# Substitutions in a minibinder against a bacterial type I restriction enzyme R protein N-terminal domain-containing protein

Target sequence: MSEELLQRNLLESPGKIGIWDFYNIGATSVKTLKEYGIIRNVDYGEVEKKKIDGLIVQRKKVIAVIEYKKPSEFRTLSQQEKAIKQEIQVAKKLDSKIIIAT

Starting minibinder sequence: GPPVPFKIIDLDAPSSTTPETIRKGGLVTYIQDATMRATPEELDSQLLLMIFMTRQRTDGTITVTSEPLTKEPDAKGKYRYRIRLEVTEPDQ

Here is the predicted structure of the unmutated complex.
């Protein structure tokens, strides 16, 4: 099965973590998430082109956006602050938490 | 370097946690504490998420516990909880 078909399958049938849907989907744009009806159908402005690595959702409410980092890129406080800043724009627009995972 | 397997950032309620490391009997245990406001169902989901994310980083023993800090829910049905994540590995 191609990676594109695997991604489509995950977008249509996410994993579950308790009451939350977990989309562990790899670099996927906010626009694509909107098109699949995973998040609310509203104008997200410039963040629609931004890509995220994963998403935790409950009934279209975004609980968290997930970004994966290599351990070497998330060791120091400075690296951690940089990673957070990179995701802040998306998280604010989606009204979600940020998870940086290594 | 220190094990920071993930960091959860809540833009509305940031919390600060200092991990603790205990070395005993040839084992090392990493401990992280946090608090959150949640319904019981949200708490269960949070604990499962912590296990899932942590398992990706370690083959060691993962222990997740929680303790209510309030007796009554707020207007949204949420309690305050203390959450603890423990990871125990062989001490190299």
């Amino acid at each position: 099965m191609s990676e594109e078909l695997l991604q489509r399958n995950l977008l249509e049938s996410p994993g579950k973590i308790g009451i939350w849907d977990f989309y562990n989907i790899g670099a996927t744009s906010v626009k694509t998430l909107k098109e699949y009806g995973i998040i609310r159908n509203v104008d997200y402005g410039e963040v629609e082109k931004k890509k995220i690595d994963g998403l935790i959702v409950q009934r279209k409410k975004v609980i968290a956006v997930i970004e994966y980092k290599k351990p070497s890129e998330f060791r120091t406080l400075s690296q951690q602050e940089k990673a957070i800043k990179q995701e802040i724009q998306v998280a604010k627009k989606l009204d979600s938490k940020i998870i940086i995972a290594t | 370097g220190p094990p920071v397997p993930f960091k959860i950032i809540d833009l509305d309620a940031p919390s600060s946690t200092t991990p603790e490391t205990i070395r005993k009997g040839g084992l090392v245990t990493y401990i992280q504490d946090a608090t959150m406001r949640a319904t019981p169902e949200e708490l269960d989901s949070q604990l499962l998420l912590m296990i899932f994310m942590t398992r990706q980083r370690t083959d060691g023993t993962i222990t997740v516990t929680s303790e209510p800090l309030t007796k009554e829910p707020d207007a949204k049905g949420k309690y305050r909880y203390r959450i603890r994540l423990e990871v125990t590995e062989p001490d190299q």

All structures and effects described here are computed predictions, not experimental measurements.

## K to Y at position 7

The starting design serves as the first template, and with K to Y at position 7 it ranks about the same. In the binder's first strand, K7 lies against target F74, hydrogen bonds to Q80 and pairs its backbone with I100. Y7 keeps F74, loses the Q80 bond and pairs with A101 instead. The pose shifts, bringing binder L11 to target K97 and binder P14 to target L77. Gains and losses may cancel, and the template is unchanged.

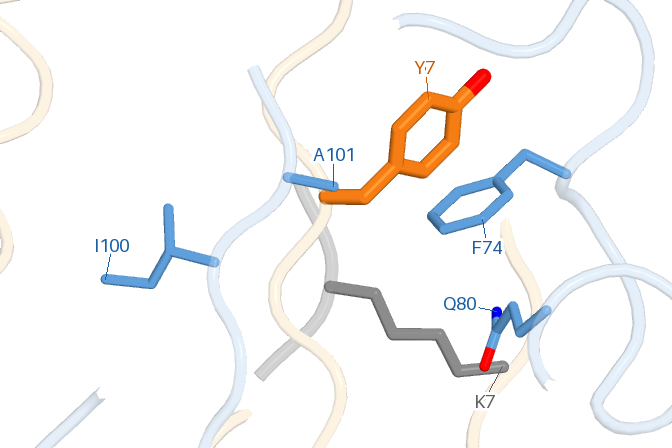
K to Y at position 7 beside target F74, Q80, I100 and A101, with the old side chain gray, the new one orange and target residues blue. These views use one predicted model apiece and draw its polar contacts as dashes; the description keeps to bonds found in a majority of the models.

## R to V at position 57

Replacing R with V at position 57 is predicted to impair binding severely. R57, in the binder's first helix, rests on target T102 and hydrogen bonds to it, including to its backbone. Valine is short and has no side-chain donor, which may explain why no reliable pose is found. R57 stays.

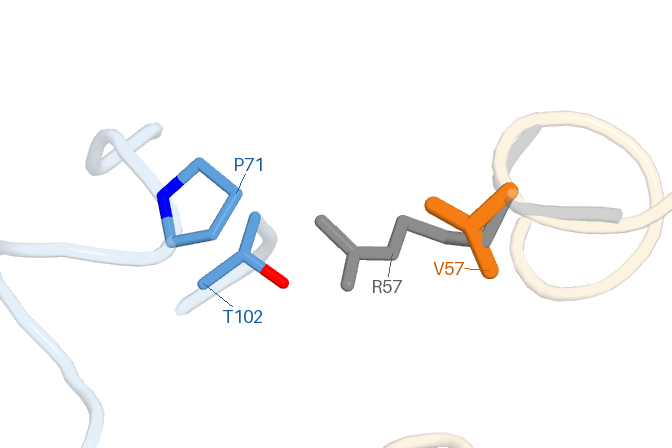
R to V at position 57, laid onto the template's pose, near target P71 and T102.

## L to Y at position 49

With L to Y at position 49, the modelled interface deteriorates sharply. Binder L49 extends from the helix onto target I17 and I56, whereas the tyrosine variant cannot be placed with confidence. This hydrophobic site probably suits a compact aliphatic group better than a large ring bearing a hydroxyl. Leucine is retained.

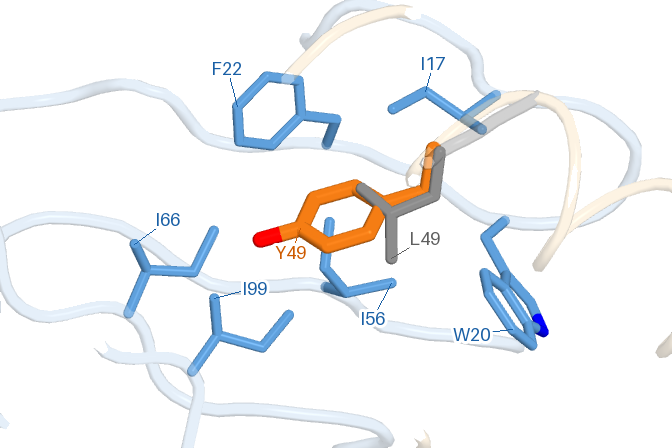
L to Y at position 49, overlaid on the template's pose, among target I17, W20, F22, I56, I66 and I99.

## L to I at position 11 and F to Y at position 52

The variant combining L to I at position 11 with F to Y at position 52 ranks far worse. In the template, loop residue L11 touches target A91 and K92, and helical F52 lies on target I17 and F22. The variant has no dependable pose. Altered branching in the loop or a hydroxyl at a nonpolar patch could be responsible, and neither substitution is kept.

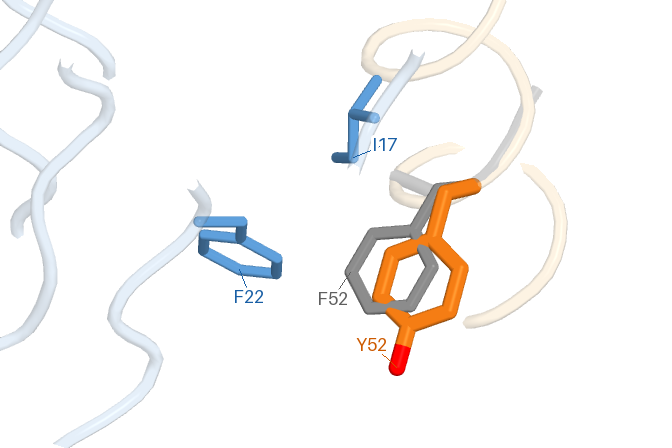
F to Y at position 52, laid onto the template's pose, with target I17 and F22.

## P to N at position 5

P to N at position 5 weakens the modelled interaction. P5, in the binder's strand, hydrogen bonds through its backbone to target T102, while the N5 variant has no convincing placement. Asparagine is both more flexible and more polar, and may hold this end of the strand less well. The template keeps proline.

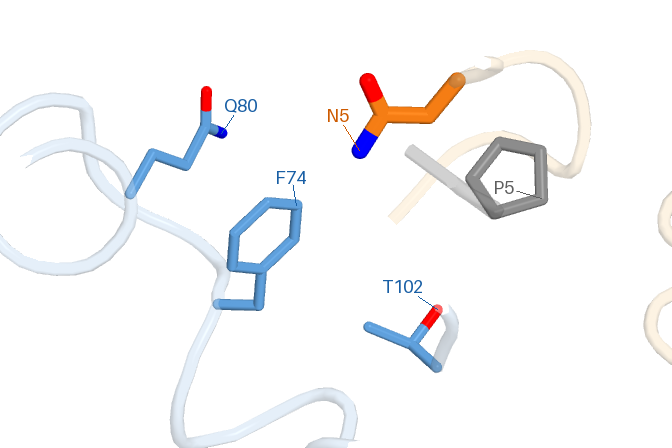
P to N at position 5, overlaid on the template's pose, near target F74, Q80 and T102.

## L to I at position 11 and L to M at position 48

Together, L to I at position 11 and L to M at position 48 are predicted to impair binding. Binder L48 only grazes target I17 and G18, whereas L11 sits against A91 and K92. Position 11 is thus the likelier cause, although the pose is uncertain and the effects cannot be separated. Both substitutions are dropped.

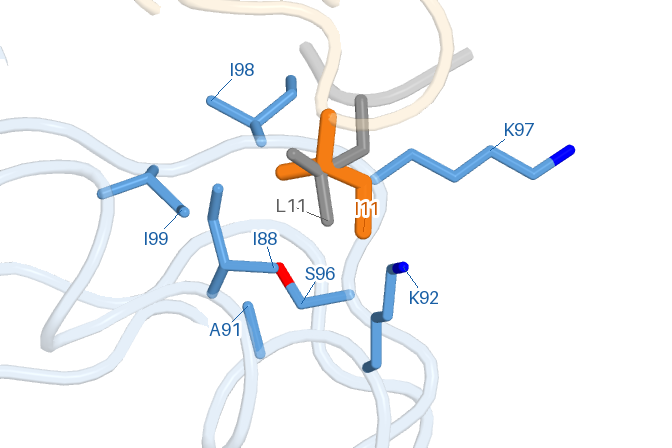
L to I at position 11 with target I88, A91, K92 and S96 to I99.

## Q to M at position 46

On changing Q to M at position 46, the modelled interface improves greatly. From the binder's helix, Q46 contacts only target W20, but M46 also reaches I98 and I100. Methionine offers a flexible, nonpolar chain in place of an amide, which plausibly suits this hydrophobic surface.

The binder's strand adjusts too: P5 meets target F74, F6 meets I100, and the K7 backbone pairs with A101. Binder R57 loses its bond to the T102 backbone. This variant becomes the template.

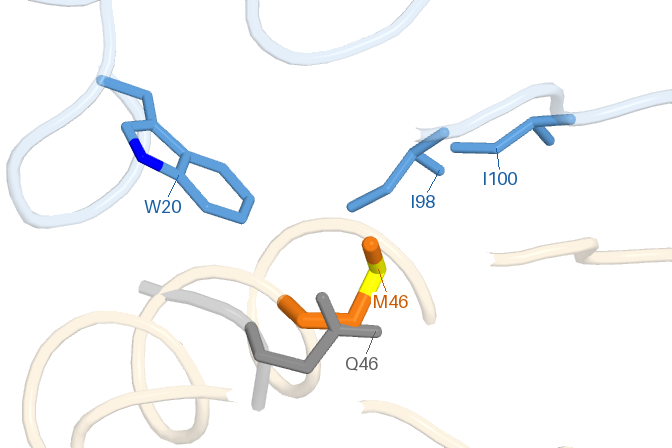
Q to M at position 46 with target W20, I98 and I100.

## L to I at position 11

Made alone, L to I at position 11 ranks far worse. In the present template, binder L11 pairs its backbone with target K97 and lies against K97 and I99. With I11, no trustworthy pose emerges. Branching next to the backbone may be awkward in this loop, and could also account for the earlier paired variants containing I11. Leucine remains.

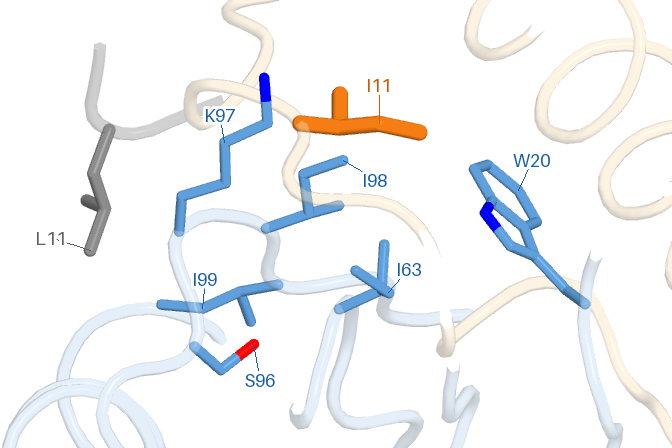
L to I at position 11, laid onto the template's pose, near target W20, I63 and S96 to I99.

## K to Y at position 7 with M46 present

On the M46 template, K to Y at position 7 is predicted to improve binding. Binder K7 here touches target F74, I84 and A101. Y7 keeps F74, A101 and the backbone bond to A101, though not I84. Binder I9 gains target I99, while M46 loses I98.

The contacts alone do not explain the gain, but an aromatic ring may suit these nonpolar surroundings better than lysine, which now has no Q80 bond to lose. A substitution that was neutral earlier can therefore matter in a new context. Y7 joins the template.

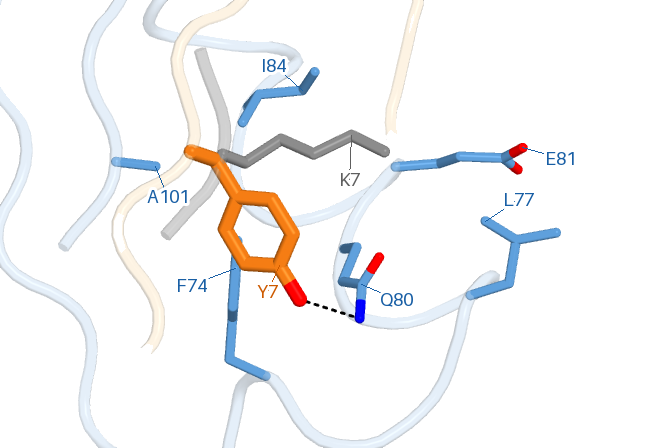
K to Y at position 7 among target F74, L77, Q80, E81, I84 and A101.

## E to Q at position 41 and S to D at position 45

The modelled interaction gets much weaker with E to Q at position 41 and S to D at position 45. In the binder's helix, E41 and Q41 alike merely brush target I19. S45 hydrogen bonds to the I19 backbone and rests on W20, whereas D45 keeps only W20. Losing that bond and placing a charge beside the ring is the likely cause, though this is not tested alone. The pair is discarded.

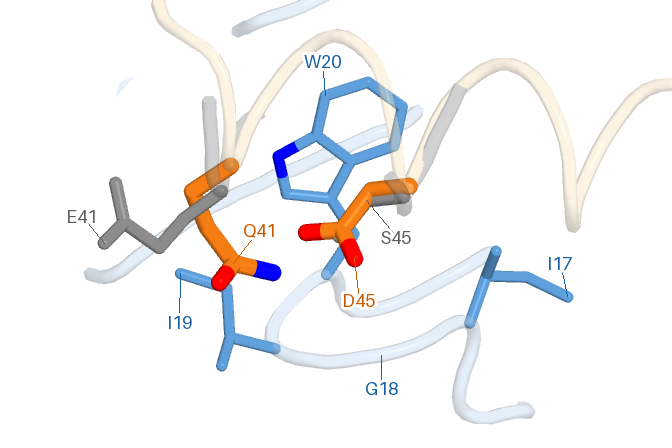
S to D at position 45 and E to Q at position 41 beside target I17, G18, I19 and W20.

## P to I at position 5 and Y to F at position 7

P to I at position 5 with Y to F at position 7 ranks worse. Binder I5 preserves proline's backbone bond to target T102. F7 retains the F74 and A101 contacts of tyrosine and adds I84, while binder I9 loses target I99. These small differences do not clearly explain the decline, and the template stands.

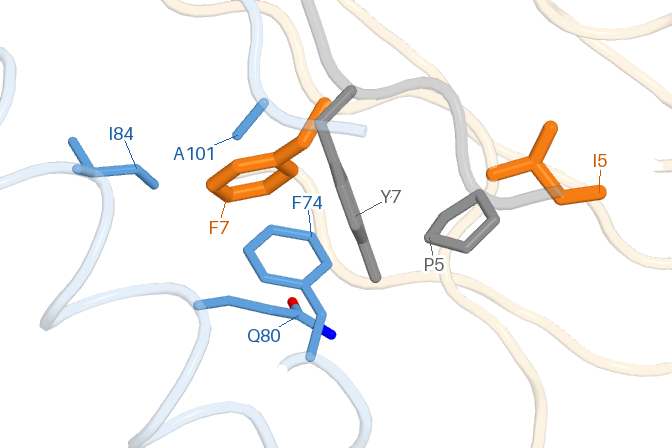
Y to F at position 7 and P to I at position 5 with target F74, Q80, I84 and A101.

## M to K at position 46 and L to E at position 48

Introducing M to K at position 46 and L to E at position 48 makes the modelled interface deteriorate greatly. Binder M46 covers target W20 and I100, but K46 touches only I98. E48 stays as peripheral as L48. Binder F6 trades target I100 for K69, P71 and F74, while binder L11 and E42 lose I99 and W20, respectively. A charge at the hydrophobic site around position 46 is the more plausible cause, although both substitutions may contribute. Neither is adopted.

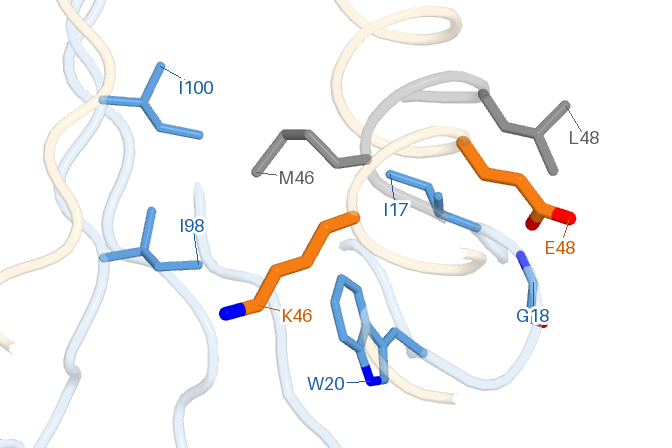
M to K at position 46 and L to E at position 48 near target I17, G18, W20, I98 and I100.

## F to H at position 52

F to H at position 52 leaves predicted binding essentially unchanged. Binder H52 lies on target I17 and F22 just as F52 does, and binder Y7 picks up target P71. A smaller, more polar ring apparently covers this patch adequately. The template keeps F52.

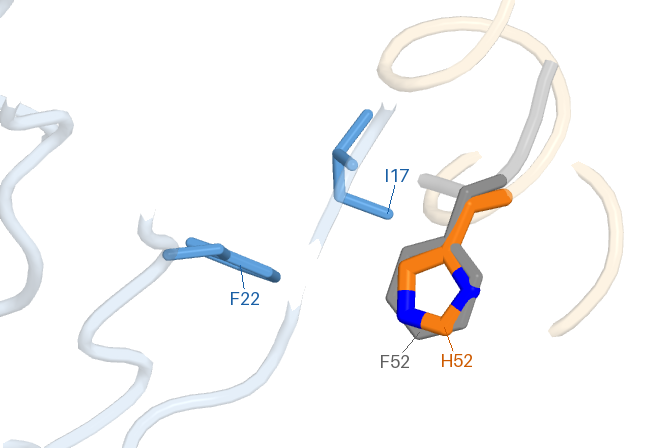
F to H at position 52 against target I17 and F22.

## P to L at position 5 and L to K at position 11

With P to L at position 5 and L to K at position 11, the modelled interaction gets stronger. Where binder P5 bonded to target T102, L5 lies against Q80 and I84 and pairs its backbone with A101. K11 gives up leucine's hold on K97 and I99 and makes no stable contact.

The pose shifts, so that binder P2 bonds to target Q80 and binder P3 to T102. Binder Y7 loses F74 and its A101 pairing, and I9 its pairing with I99. The strand seems to slide along the target, seating L5 and leaving position 11 free to carry a charge. Neither substitution can be credited alone, and both enter the template.

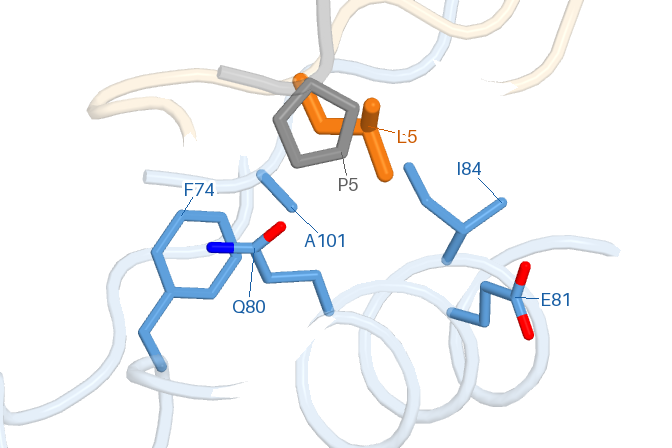
P to L at position 5, with the old binder laid onto the new pose, near target F74, Q80, E81, I84 and A101.

## L to M at position 48

L to M at position 48 ranks level with the template. Either binder side chain only skims target I17 and G18, so this conservative exchange probably has little to alter. L48 is retained.

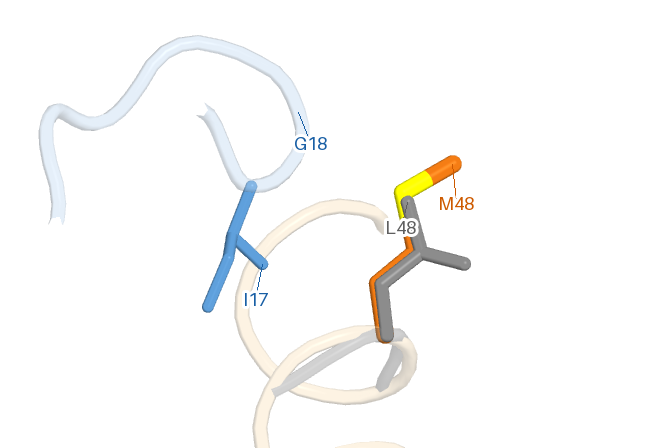
L to M at position 48 beside target I17 and G18.

## L to D at position 49

L to D at position 49 is predicted to impair binding drastically. Binder L49 now nestles among target I17, W20, I56 and I100, and the aspartate variant yields no credible pose. Burying a carboxylate there would be costly. Taken with the tyrosine variant, this suggests that the site needs both nonpolar character and a suitable size. L49 stays.

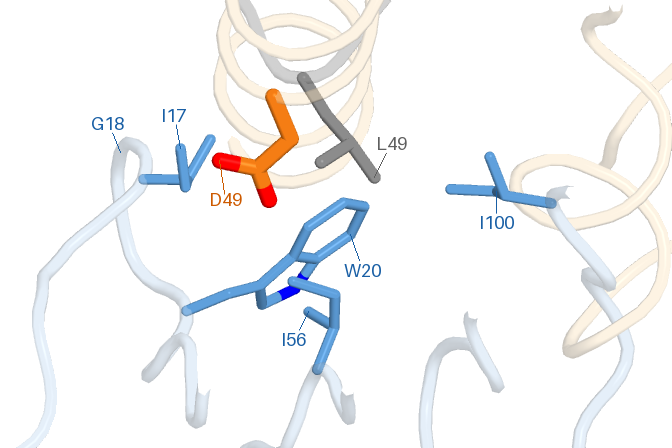
L to D at position 49, overlaid on the template's pose, among target I17, G18, W20, I56 and I100.

## I to V at position 9

The modelled interface is about as good after I to V at position 9. Both loop residues touch target K97 and pair with its backbone, and binder I8 gains target I98 in the variant. The extra carbon of isoleucine appears dispensable, but the template is left as it is.

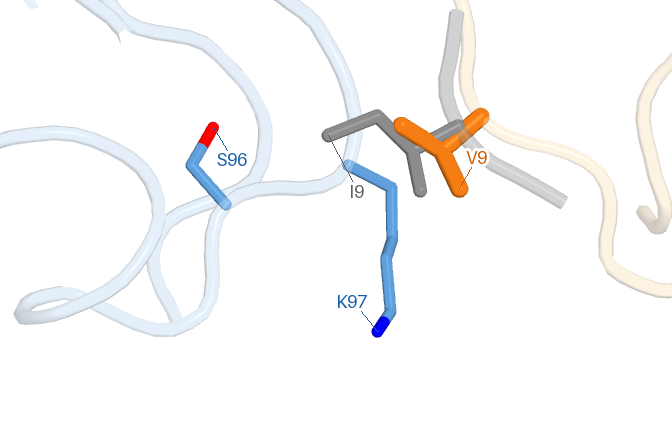
I to V at position 9 with target S96 and K97.

## G to L at position 1 and D to T at position 12

G to L at position 1 combined with D to T at position 12 ranks worse. Binder G1 makes a backbone hydrogen bond with target R75, which L1 exchanges for packing against R75, T76 and Q80. D12 barely reaches target K97, and T12 has no persistent contact. Binder L5 gains target F74. The added packing may not repay the lost bond or the removal of a negative charge near K97, and the pair is not kept.

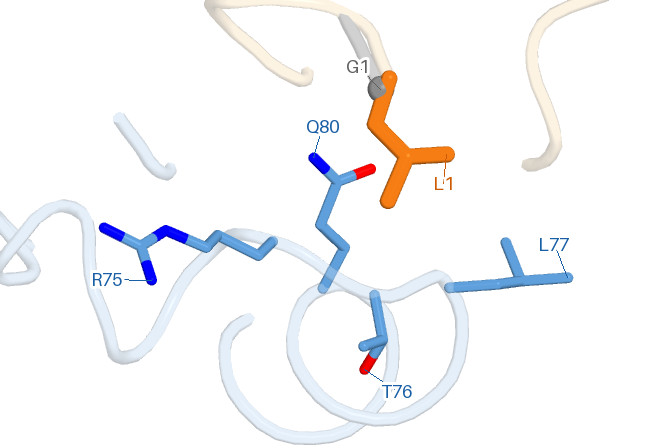
G to L at position 1 beside target R75, T76, L77 and Q80.

## M to I at position 46 and F to Q at position 52

The modelled interaction weakens with M to I at position 46 and F to Q at position 52. Binder M46 spans target W20 and I98, but the shorter I46 reaches only W20. Q52 keeps target I17 and loses the F22 contact made by phenylalanine. Binder L49 also loses W20, although I9 gains target I99. Thinner hydrophobic coverage at either position could explain the result, and the template is unchanged.

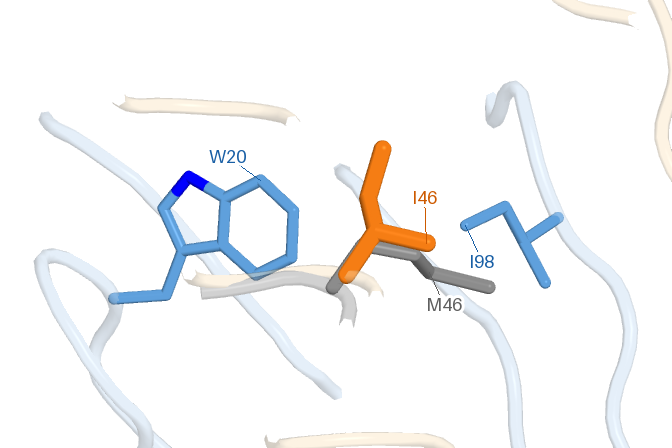
M to I at position 46 with target W20 and I98.

## The final design and the target's preferences

The best design ranks far better than the start and has a confidently predicted interface. It carries P to L at position 5, K to Y at position 7, L to K at position 11 and Q to M at position 46.

Final sequence: GPPVLFYIIDKDAPSSTTPETIRKGGLVTYIQDATMRATPEELDSMLLLMIFMTRQRTDGTITVTSEPLTKEPDAKGKYRYRIRLEVTEPDQ

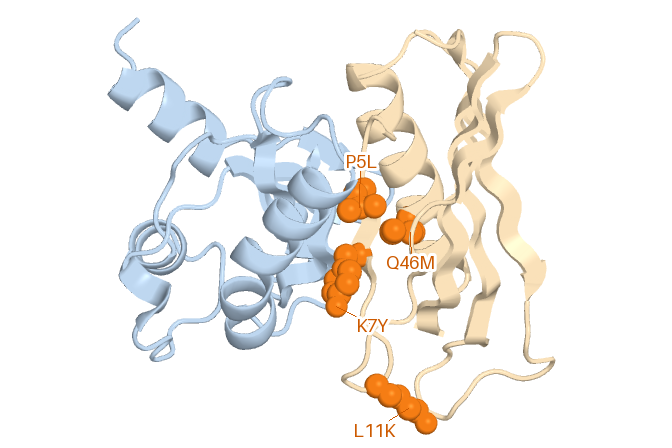
The final complex, with the target pale blue, the binder pale orange and side chains that differ from the start as orange spheres.

The predictions favor a binder that pairs a strand with the target's backbone and lays a helix across its hydrophobic face. Binder L5, Y7 and I9 pair with target A101, I99 and K97, respectively. Leucine at position 5, adopted together with K11, covers target Q80 and I84, while tyrosine at position 7 covers I84, I88 and I99.

On the helix, the predictions favor a long, flexible, nonpolar residue at position 46 against target W20 and I98, and leucine at position 49 among I17, W20, I56 and I100. A ring at position 52, either F or H, suits target I17 and F22, and binder M53 contacts I66, Y68 and I100. The favored polar anchors are binder S45, bonded to the target's I19 backbone, and R57, bonded to T102. Positions 9 and 48 tolerate conservative changes.

The clearest things to avoid are a charge or bulky ring at position 49, valine at 57, and, at least before the strand shifts, asparagine at 5 or isoleucine at 11. Charges at positions 45 and 46 also appear disfavored, though that evidence comes only from paired substitutions.